Mutations at an antibody interface with a TIGR01244 family sulfur transferase

A glycine, set between a proline and a glutamate in a surface loop, was the landmark of the site on this target, a TIGR01244 family sulfur transferase from Gammaproteobacteria. Charged residues lay to one side of it and largely nonpolar helices to the other. The binder was an antibody Fv, numbered here sequentially along each chain. All structures and outcomes were model predictions, so experiments might show different effects on binding.

Target sequence: MHKVEEKFFVAGQIFPSDIKSLKEQGFQTIVCNRPNGEEESQPIYEEIEKTCKENDIKCFFIPISPGEIDPAKVFELNSIIQEEKKTLAYCRTGNRSITQWAFANAKDLDAKIILDKCKSAGFDLSNLKEVLLAIKG

Starting design: VH: QVQLKESGPGLVAPSQSLSITCTVSGFSLTESLINWVRQPPEKGLEWLGMINSTGSTKYNSALKSRLSITKDNSKSQVFLKMNSLQTDDTARYYCAMNDDLFVILYWGQGTLVTVSA VL: NIMMTQSPSSLAVSAGEKVTMSCKSSQSLLDSYLGMSLLAWYQQKPGQSPKLLIYWTSIRESGVPDRFTGSGSGTDFTLTINSVQTEDLAVYYCHQFYSLRTFGGGTKLEIK

A model of the two together, with the target as the first chain:
């Protein structure tokens, strides 16, 4: 699990068995950025959702396929971030989740700040620098 | 280092089916989006379709009825099948992979398919 | 499918000259949230696979010389080569990735 900022974390694939521990750590929101059916061993989102409800964690399904862009999903993630609740976003490795976080903040934060936070979380997104600059304007 | 290599039949008779294999190395198909693009001799590029990380497909609407894209993650292979070939399906067929900026970045060398009696 | 129209279909210039080529889409490629148009330019030299030059309308791919610039928004896009070099002999394709994917018909650049 990788801390991006005070209330936003990213991770690789989580399992229903992890959710009680996430509740104990104070997580209020879980975002699944991984579409169902990428790998045979992958839990389906509906199993994660069920366990989140049992532990009073709000969960969202915002699936992002690698190599595809969907601006509505970036907007949806930004709306979740604005609620300022302790959030874990996950995909296979966390890379898609932190990339979407970077795009969701691109209008509000300088590209250097975004990339430094990603690097501190263990993700080198330097290849996004020019795109982030262009989005900010 | 990401590499893609197409392998196809070379010569196919009209009305038959085309099968081409794209072998991907240096990257996992569970994390990739693979496109098929063709180019008839001395003509432009034509996007045929794509297959994403889950195996979900999208196709060029003009060709959709003749196309099928599938993959085998364990073999790192993507397959293009095209039915009812005609001579104007003669082209170099490429497989190509998107980057994380959503553009096609990595291209194979392409394989020439000639449709002739 | 979104239609992409390139013009001119071909042109010939001397080395050192400035070249401008046009690409028009049948509908807007502008992503309203990100404020960016989802358009790329590819270079294909004789006998080679296409190579990415410009993505997201105006951003150069790594290793692409700064004489290549992309501009435009919405439906109208331009690739400019400020001072053409002999190695720029190629066909240039615009490519939209807003909805499915479509290539333009290409602009063939020849060096006199």
């Amino acid at each position: 699990m990788h801390k991006v900022e005070e209330k936003f974390f990213v991770a690789g694939q989580i399992f229903p068995s992890d959710i009680k521990s996430l509740k104990e750590q104070g997580f209020q929101t879980i975002v699944c950025n991984r579409p169902n059916g990428e790998e045979e061993s992958q839990p389906i989102y509906e199993e994660i959702e069920k366990t989140c409800k049992e532990n009073d964690i709000k969960c969202f399904f915002i699936p992002i396929s690698p190599g595809e862009i969907d601006p509505a999903k970036v907007f949806e993630l930004n709306s979740i971030i604005q609620e300022e609740k302790k959030t874990l976003a996950y995909c296979r490795t966390g890379n898609r989740s932190i990339t979407q976080w970077a795009f969701a903040n691109a209008k509000d934060l300088d590209a250097k700040i975004i990339l430094d936070k990603c690097k501190s979380a263990g993700f080198d997104l330097s290849n996004l620098k020019e795109v982030l600059l262009a989005i900010k304007g | 280092q990401v590499q893609l290599k197409e392998s196809g039949p070379g010569l196919v008779a009209p009305s038959q089916s085309l099968s081409i294999t794209c072998t991907v190395s240096g990257f996992s198909l569970t994390e990739s989006l693979i496109n098929w693009v063709r180019q008839p001799p001395e003509k432009g590029l034509e996007w045929l379709g794509m297959i994403n990380s889950t195996g979900s497909t999208k196709y060029n609407s003009a060709l959709k009825s003749r196309l099928s894209i599938t993959k085998d993650n364990s073999k790192s292979q993507v397959f293009l099948k095209m039915n009812s070939l005609q001579t104007d399906d003669t082209a170099r067929y490429y497989c190509a992979m998107n980057d994380d900026l959503f553009v096609i970045l990595y291209w194979g060398q392409g394989t020439l398919v000639t449709v002739s009696a | 499918n979104i239609m992409m129209t390139q013009s001119p279909s071909s042109l010939a210039v001397s080395a050192g000259e400035k070249v401008t080529m046009s690409c028009k889409s049948s509908q807007s490629l502008l992503d309203s949230y990100l404020g960016m148009s989802l358009l790329a330019w590819y270079q294909q030299k004789p006998g080679q696979s296409p190579k990415l030059l410009i993505y997201w309308t105006s951003i150069r791919e790594s290793g692409v010389p700064d004489r290549f610039t992309g501009s435009g928004s919405g439906t109208d896009f331009t690739l400019t080569i400020n001072s053409v070099q002999t190695e720029d002999l190629a066909v240039y394709y615009c490519h939209q990735f807003y909805s499915l994917r479509t290539f333009g018909g290409g602009t063939k650049l020849e060096i006199k």

In the starting model, the heavy chain covered the target loop from Ser65 to Ile69 and reached the target's Glu38, Glu39, Arg92 and Arg96. The light chain lay mainly against the helices carrying target Pro71, Val74, Val131 and Ile135. Each step was made on the current lead, initially the starting design, and compared with it.

Step 1. Heavy L33K produced a large predicted loss. In CDR-H1, the leucine had rested against target Gly67 and Glu68. The lysine variant could not be placed reliably on the target, so its contacts were unknown. A positive charge might seem to suit a nearby glutamate, but the result suggested that this position was better served by a nonpolar side chain. The mutation was discarded.

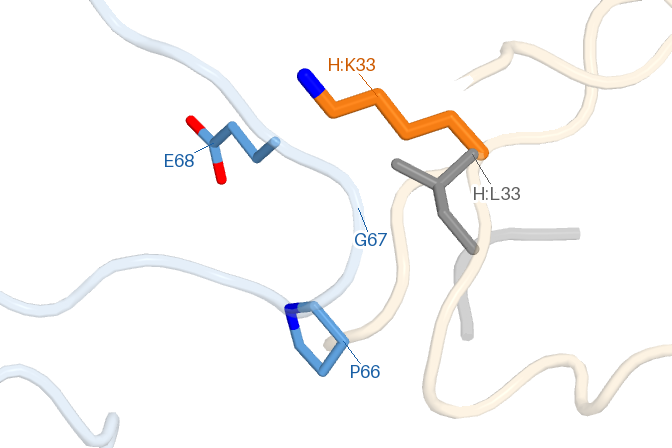
Heavy L33K near target Pro66, Gly67 and Glu68, with the old side chain in gray, the new one in orange and target residues in blue. Here and below, any dashes link polar atoms that lie close in one sampled model; some don't hold up in repeat predictions, and the text doesn't count them.

Step 2. Heavy L33H underperformed the current lead in silico. The histidine touched target Pro66 and Gly67 and hydrogen-bonded to the Gly67 backbone, but gave up the leucine's contact with Glu68. Heavy Asn52 gained a hydrogen bond to the target's Pro66 backbone, while heavy Glu31 lost its salt bridge to target Arg96. As with lysine, a more polar side chain appeared to fit this loop less well, and leucine was kept.

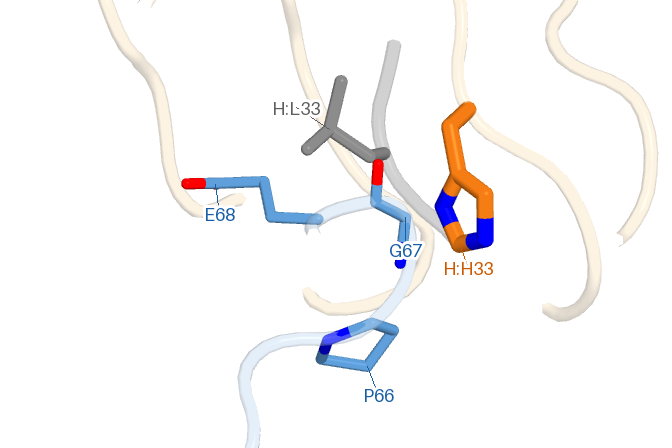
Heavy L33H beside target Pro66, Gly67 and Glu68.

Step 3. With heavy S53T, predicted affinity decreased sharply. The CDR-H2 serine had sat between target Glu38 and Pro66, hydrogen-bonding to the glutamate. Threonine preserved that bond and the Pro66 contact but no longer fitted closely against Glu38. The salt bridge from heavy Glu31 to target Arg96 also disappeared, as did the contact of heavy Leu33 with target Gly67. A single added methyl group may have been enough to unsettle the neighboring loops, so serine stayed.

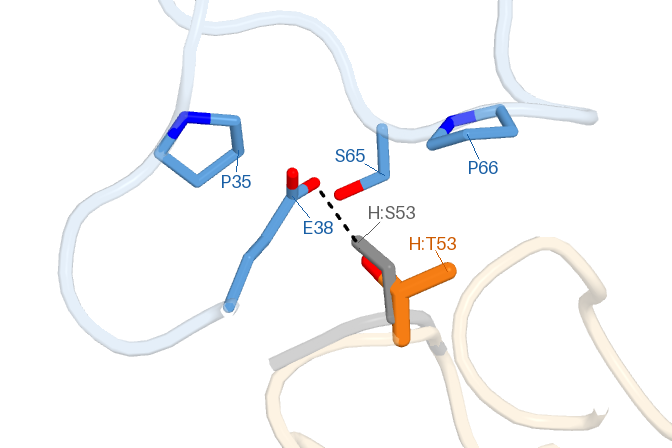
Heavy S53T among target Pro35, Glu38, Ser65 and Pro66.

Step 4. Heavy S53Y was predicted to impair binding severely. Tyrosine lost the serine's hydrogen bond to target Glu38, instead lying against Pro66 and Arg92 and hydrogen-bonding to Arg96. Heavy Glu31 lost its salt bridge to that same Arg96, and far across the interface light Tyr33 gained a hydrogen bond to target Asn78. The ring probably forced the antibody to shift, at a cost the new bonds did not repay. It was not retained.

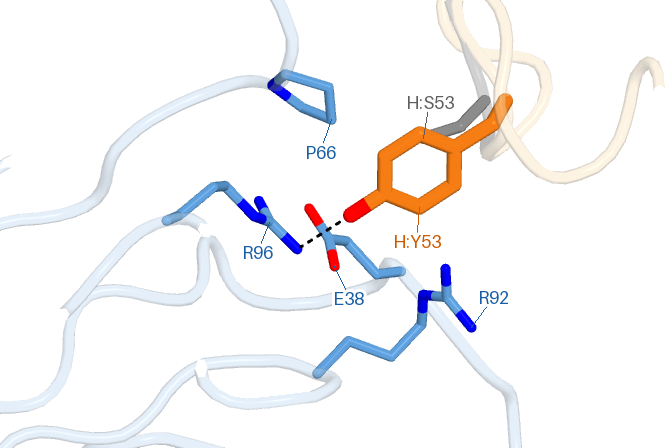
Heavy S53Y with target Glu38, Pro66, Arg92 and Arg96, the old binder superimposed on the new pose.

Step 5. The predicted effect of heavy T54R was strongly negative. This CDR-H2 threonine had touched target Pro35 and Gly37. Arginine kept the Pro35 contact and hydrogen-bonded to target Ser65, while heavy Asn52 lost its own bond to that serine. The salt bridge between heavy Glu31 and target Arg96 again broke. The long side chain seemed to displace existing interactions, and the current lead was unchanged.

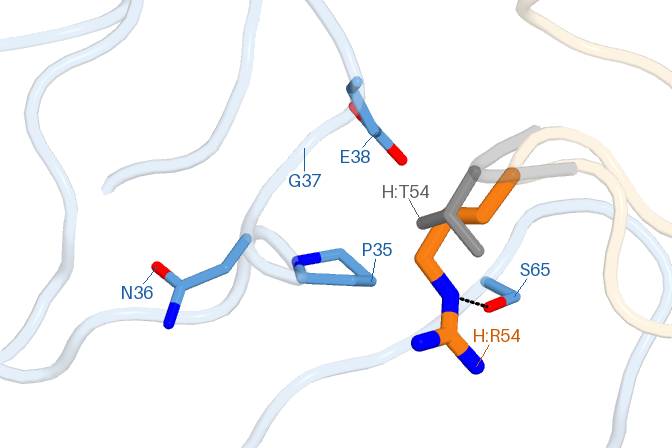
Heavy T54R near target Pro35, Asn36, Gly37, Glu38 and Ser65.

Step 6. Heavy D99L gave a predicted loss. At this CDR-H3 position, both aspartate and leucine only grazed target Gly67, although nearby heavy Leu101 lost contact with target Leu128. The direct contacts did not explain the result. The aspartate may have helped to shape the loop, and it was left in place.

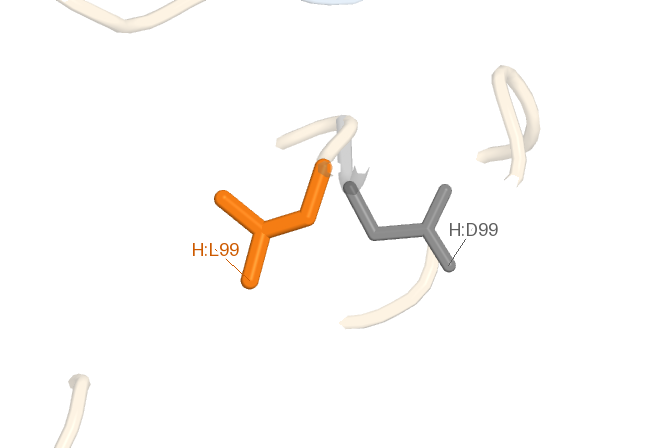
Heavy D99L, with no target residue close enough to be drawn.

Step 7. Light L34I left predicted affinity essentially unchanged. Both side chains lay against target Ile135 from CDR-L1, and no other contact changed. This nonpolar surface apparently accepted either branching pattern. The current lead kept leucine.

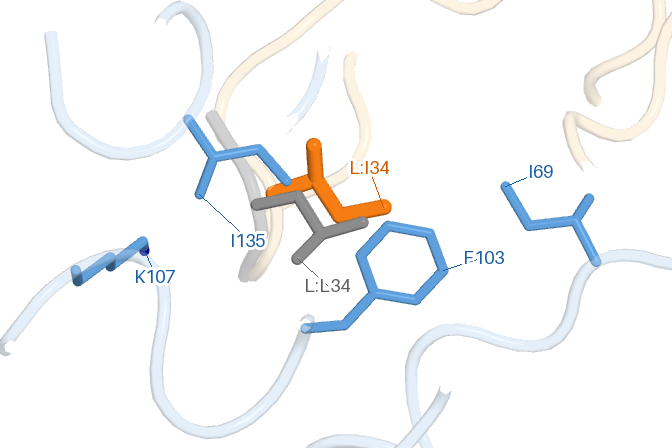
Light L34I near target Ile69, Phe103, Lys107 and Ile135.

Step 8. Heavy T30I outperformed the current lead in silico. The CDR-H1 threonine had touched target Glu39, and isoleucine kept that contact while extending to Arg92. Heavy Thr54 lost contact with target Gly37. Glutamate and arginine carry their charges on hydrocarbon stems, and the larger nonpolar side chain plausibly covered more of that surface. This variant became the current lead.

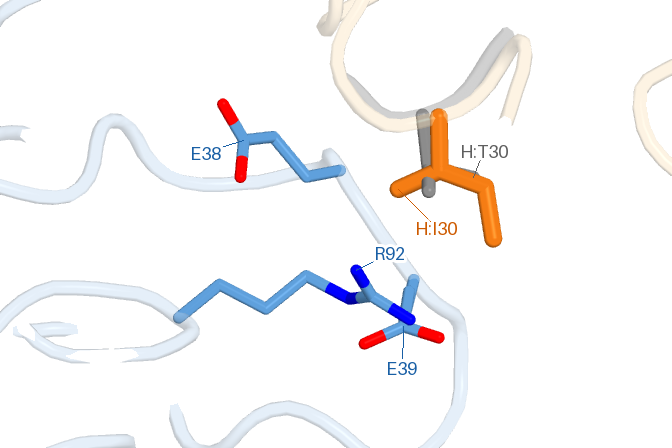
Heavy T30I beside target Glu38, Glu39 and Arg92.

Step 9. Heavy D99Q and light I59Q together were predicted to impair binding. Heavy Gln99 made no persistent contact, where aspartate had brushed target Gly67. In CDR-L2, light Gln59 still touched target Glu130 but lacked the isoleucine's contact with Val131. Heavy Leu33 also came away from target Gly67 and Glu68. Either the reduced nonpolar contact or an altered CDR-H3 could have been responsible, and neither mutation was carried forward.

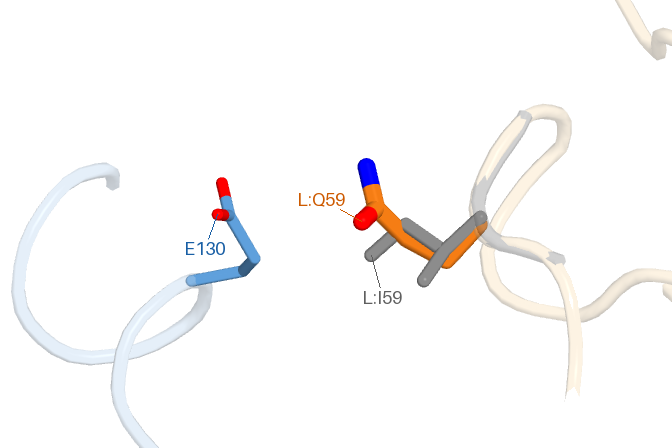
Light I59Q beside target Glu130, the old binder superimposed on the new pose.

Step 10. For light L30F combined with light M36L, the predicted effect was neutral. Both positions lay in CDR-L1. Position 30 had no lasting contact with the target as either residue, and leucine at 36 touched target Ala134 as methionine had. Light Leu34 additionally reached target Pro71. The nonpolar character of the loop was conserved, which may explain the tolerance, but the pair was not adopted.

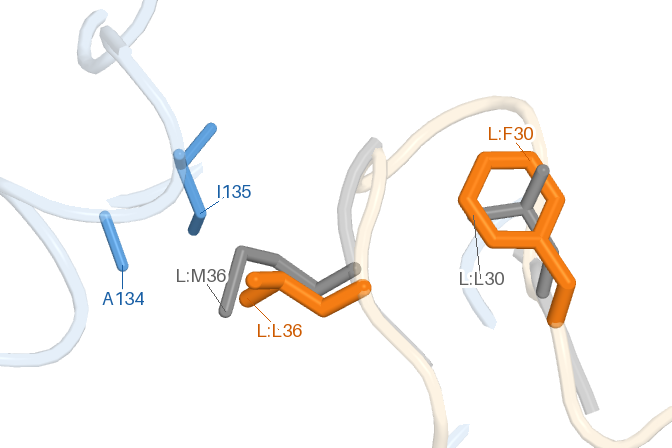
Light M36L and light L30F, with target Ala134 and Ile135.

Step 11. Heavy S53R underperformed by a wide margin in silico. No dependable model of the complex emerged to compare with the serine's contacts at target Glu38 and Pro66. Arginine might have paired with Glu38, but it would also have brought bulk and positive charge near target Arg92 and Arg96. Limited room was the simplest explanation covering threonine, tyrosine and arginine alike. Serine remained.

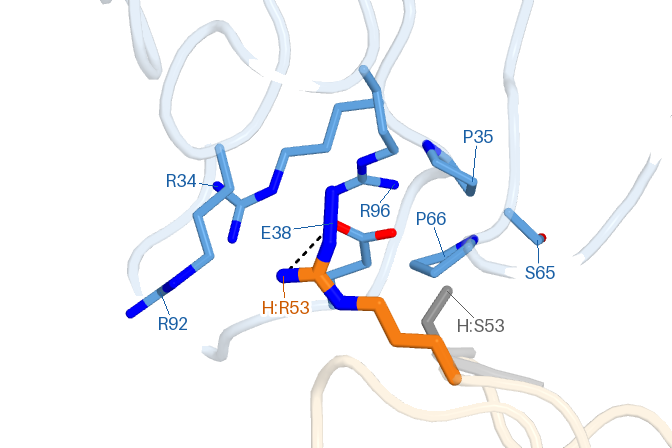
Heavy S53R among target Arg34, Pro35, Glu38, Ser65, Pro66, Arg92 and Arg96.

Step 12. Heavy S32A with light L38F yielded a predicted gain. Heavy position 32, in CDR-H1, had no consistent target contact before or after. In CDR-L1, light Leu38 had touched target Ile69, and phenylalanine reached both Ile69 and Pro71. Light Leu34 gained contact with target Pro71, light Met36 with target Ile135 and heavy Glu31 with target Pro66, whereas heavy Leu101 lost target Val131. The ring may have filled out the nonpolar interface, but neither mutation was tested alone. Both entered the current lead.

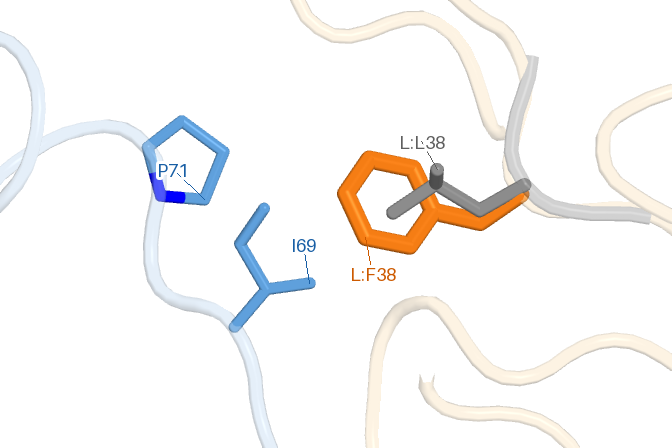
Light L38F beside target Ile69 and Pro71.

Step 13. Heavy N98T and heavy D100S, both in CDR-H3, together made little difference to predicted affinity. Threonine touched target Gly67 without the asparagine's hydrogen bond to its backbone, and serine hydrogen-bonded to target Asn127 as aspartate had. Heavy Leu33 lost contact with target Glu68. In this combination, neither the backbone bond nor the negative charge appeared essential. The current lead stood.

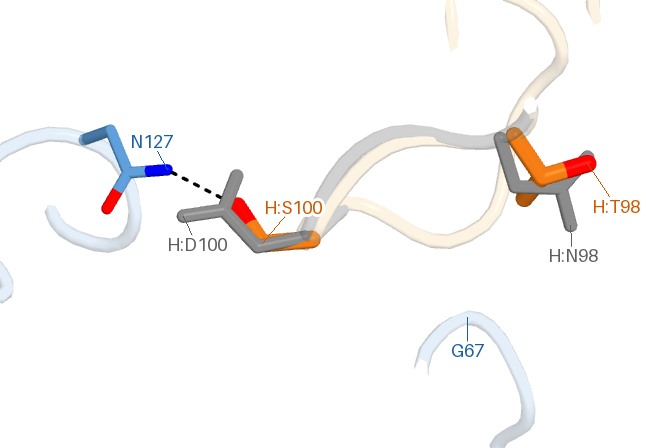
Heavy D100S and heavy N98T, with target Gly67 and Asn127.

Step 14. Predicted affinity decreased steeply when heavy E31Y was combined with light F38I. Heavy Glu31 had formed salt bridges with target Arg92 and Arg96, despite lying near the like-charged target Glu38. Tyrosine still touched target Pro66 and Arg92 and hydrogen-bonded to Glu39, but could not replace the charge pairing. Light Ile38 lost the phenylalanine's contacts with target Ile69 and Pro71, and heavy Ile30 left target Glu39 and Arg92. Both mutations removed plausible anchors, so the loss could not be assigned to either one, and both were dropped.

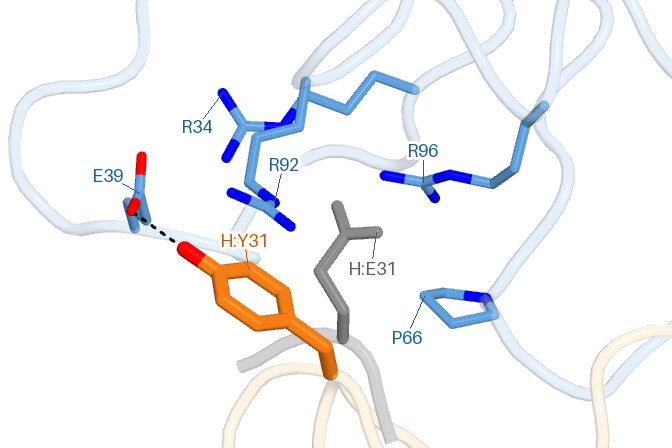
Heavy E31Y near target Arg34, Glu39, Pro66, Arg92 and Arg96.

Step 15. Light L34F performed on a par with the current lead in silico. Leucine had touched target Pro71 and Ile135, and phenylalanine added Ile69, Val74 and Phe103. Heavy Leu101 regained target Val131, while light Met36 lost target Ile135. The wider contact did not translate into a predicted gain, for reasons the model left unclear. Leucine was retained.

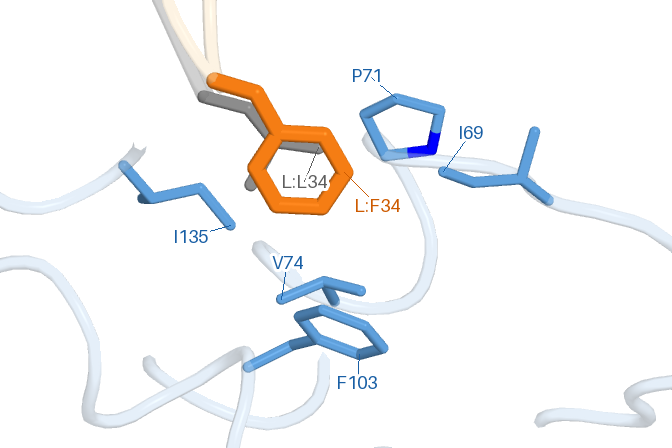
Light L34F among target Ile69, Pro71, Val74, Phe103 and Ile135.

The best design overall came from step 12 and carried heavy T30I, heavy S32A and light L38F. It outperformed the starting design in silico, and its interface was modelled with confidence.

Final design: VH: QVQLKESGPGLVAPSQSLSITCTVSGFSLIEALINWVRQPPEKGLEWLGMINSTGSTKYNSALKSRLSITKDNSKSQVFLKMNSLQTDDTARYYCAMNDDLFVILYWGQGTLVTVSA VL: NIMMTQSPSSLAVSAGEKVTMSCKSSQSLLDSYLGMSFLAWYQQKPGQSPKLLIYWTSIRESGVPDRFTGSGSGTDFTLTINSVQTEDLAVYYCHQFYSLRTFGGGTKLEIK

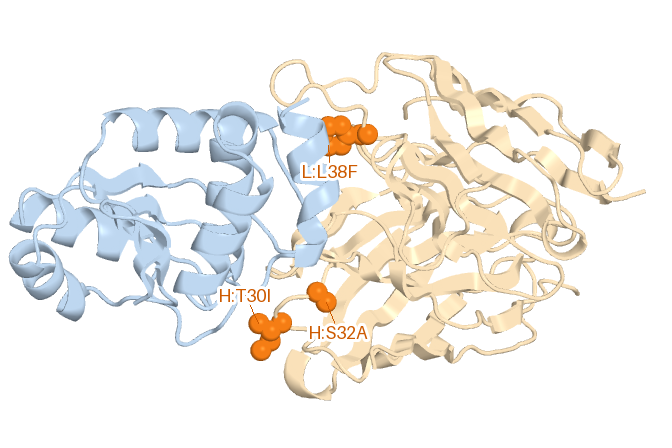
The final complex, with the target in pale blue, the binder in pale orange and the side chains that differ from the start as orange spheres.

On the charged side of the site, the predictions favored a close fit by the heavy chain. That meant a small serine at heavy 53 bonding to target Glu38, threonine over arginine at heavy 54, leucine at heavy 33 against target Gly67 and Glu68, and isoleucine at heavy 30 against target Glu39 and Arg92. Heavy Glu31 paired with target Arg92 and Arg96. It was never mutated alone, but loss of its Arg96 salt bridge repeatedly accompanied predicted losses.

Toward the helices, the preferred models presented nonpolar side chains: light Phe38 at target Ile69 and Pro71, light Ile59 at target Val131, and the untested heavy Phe102 at target Ile69 and Phe103. Light 34 accepted leucine, isoleucine or phenylalanine about equally. The predictions argued against added bulk or positive charge at heavy 53 and 54, polar replacements at heavy 33, and replacing heavy Asp99 despite its minimal contact. They did not reward new hydrogen bonds gained at the expense of existing interactions.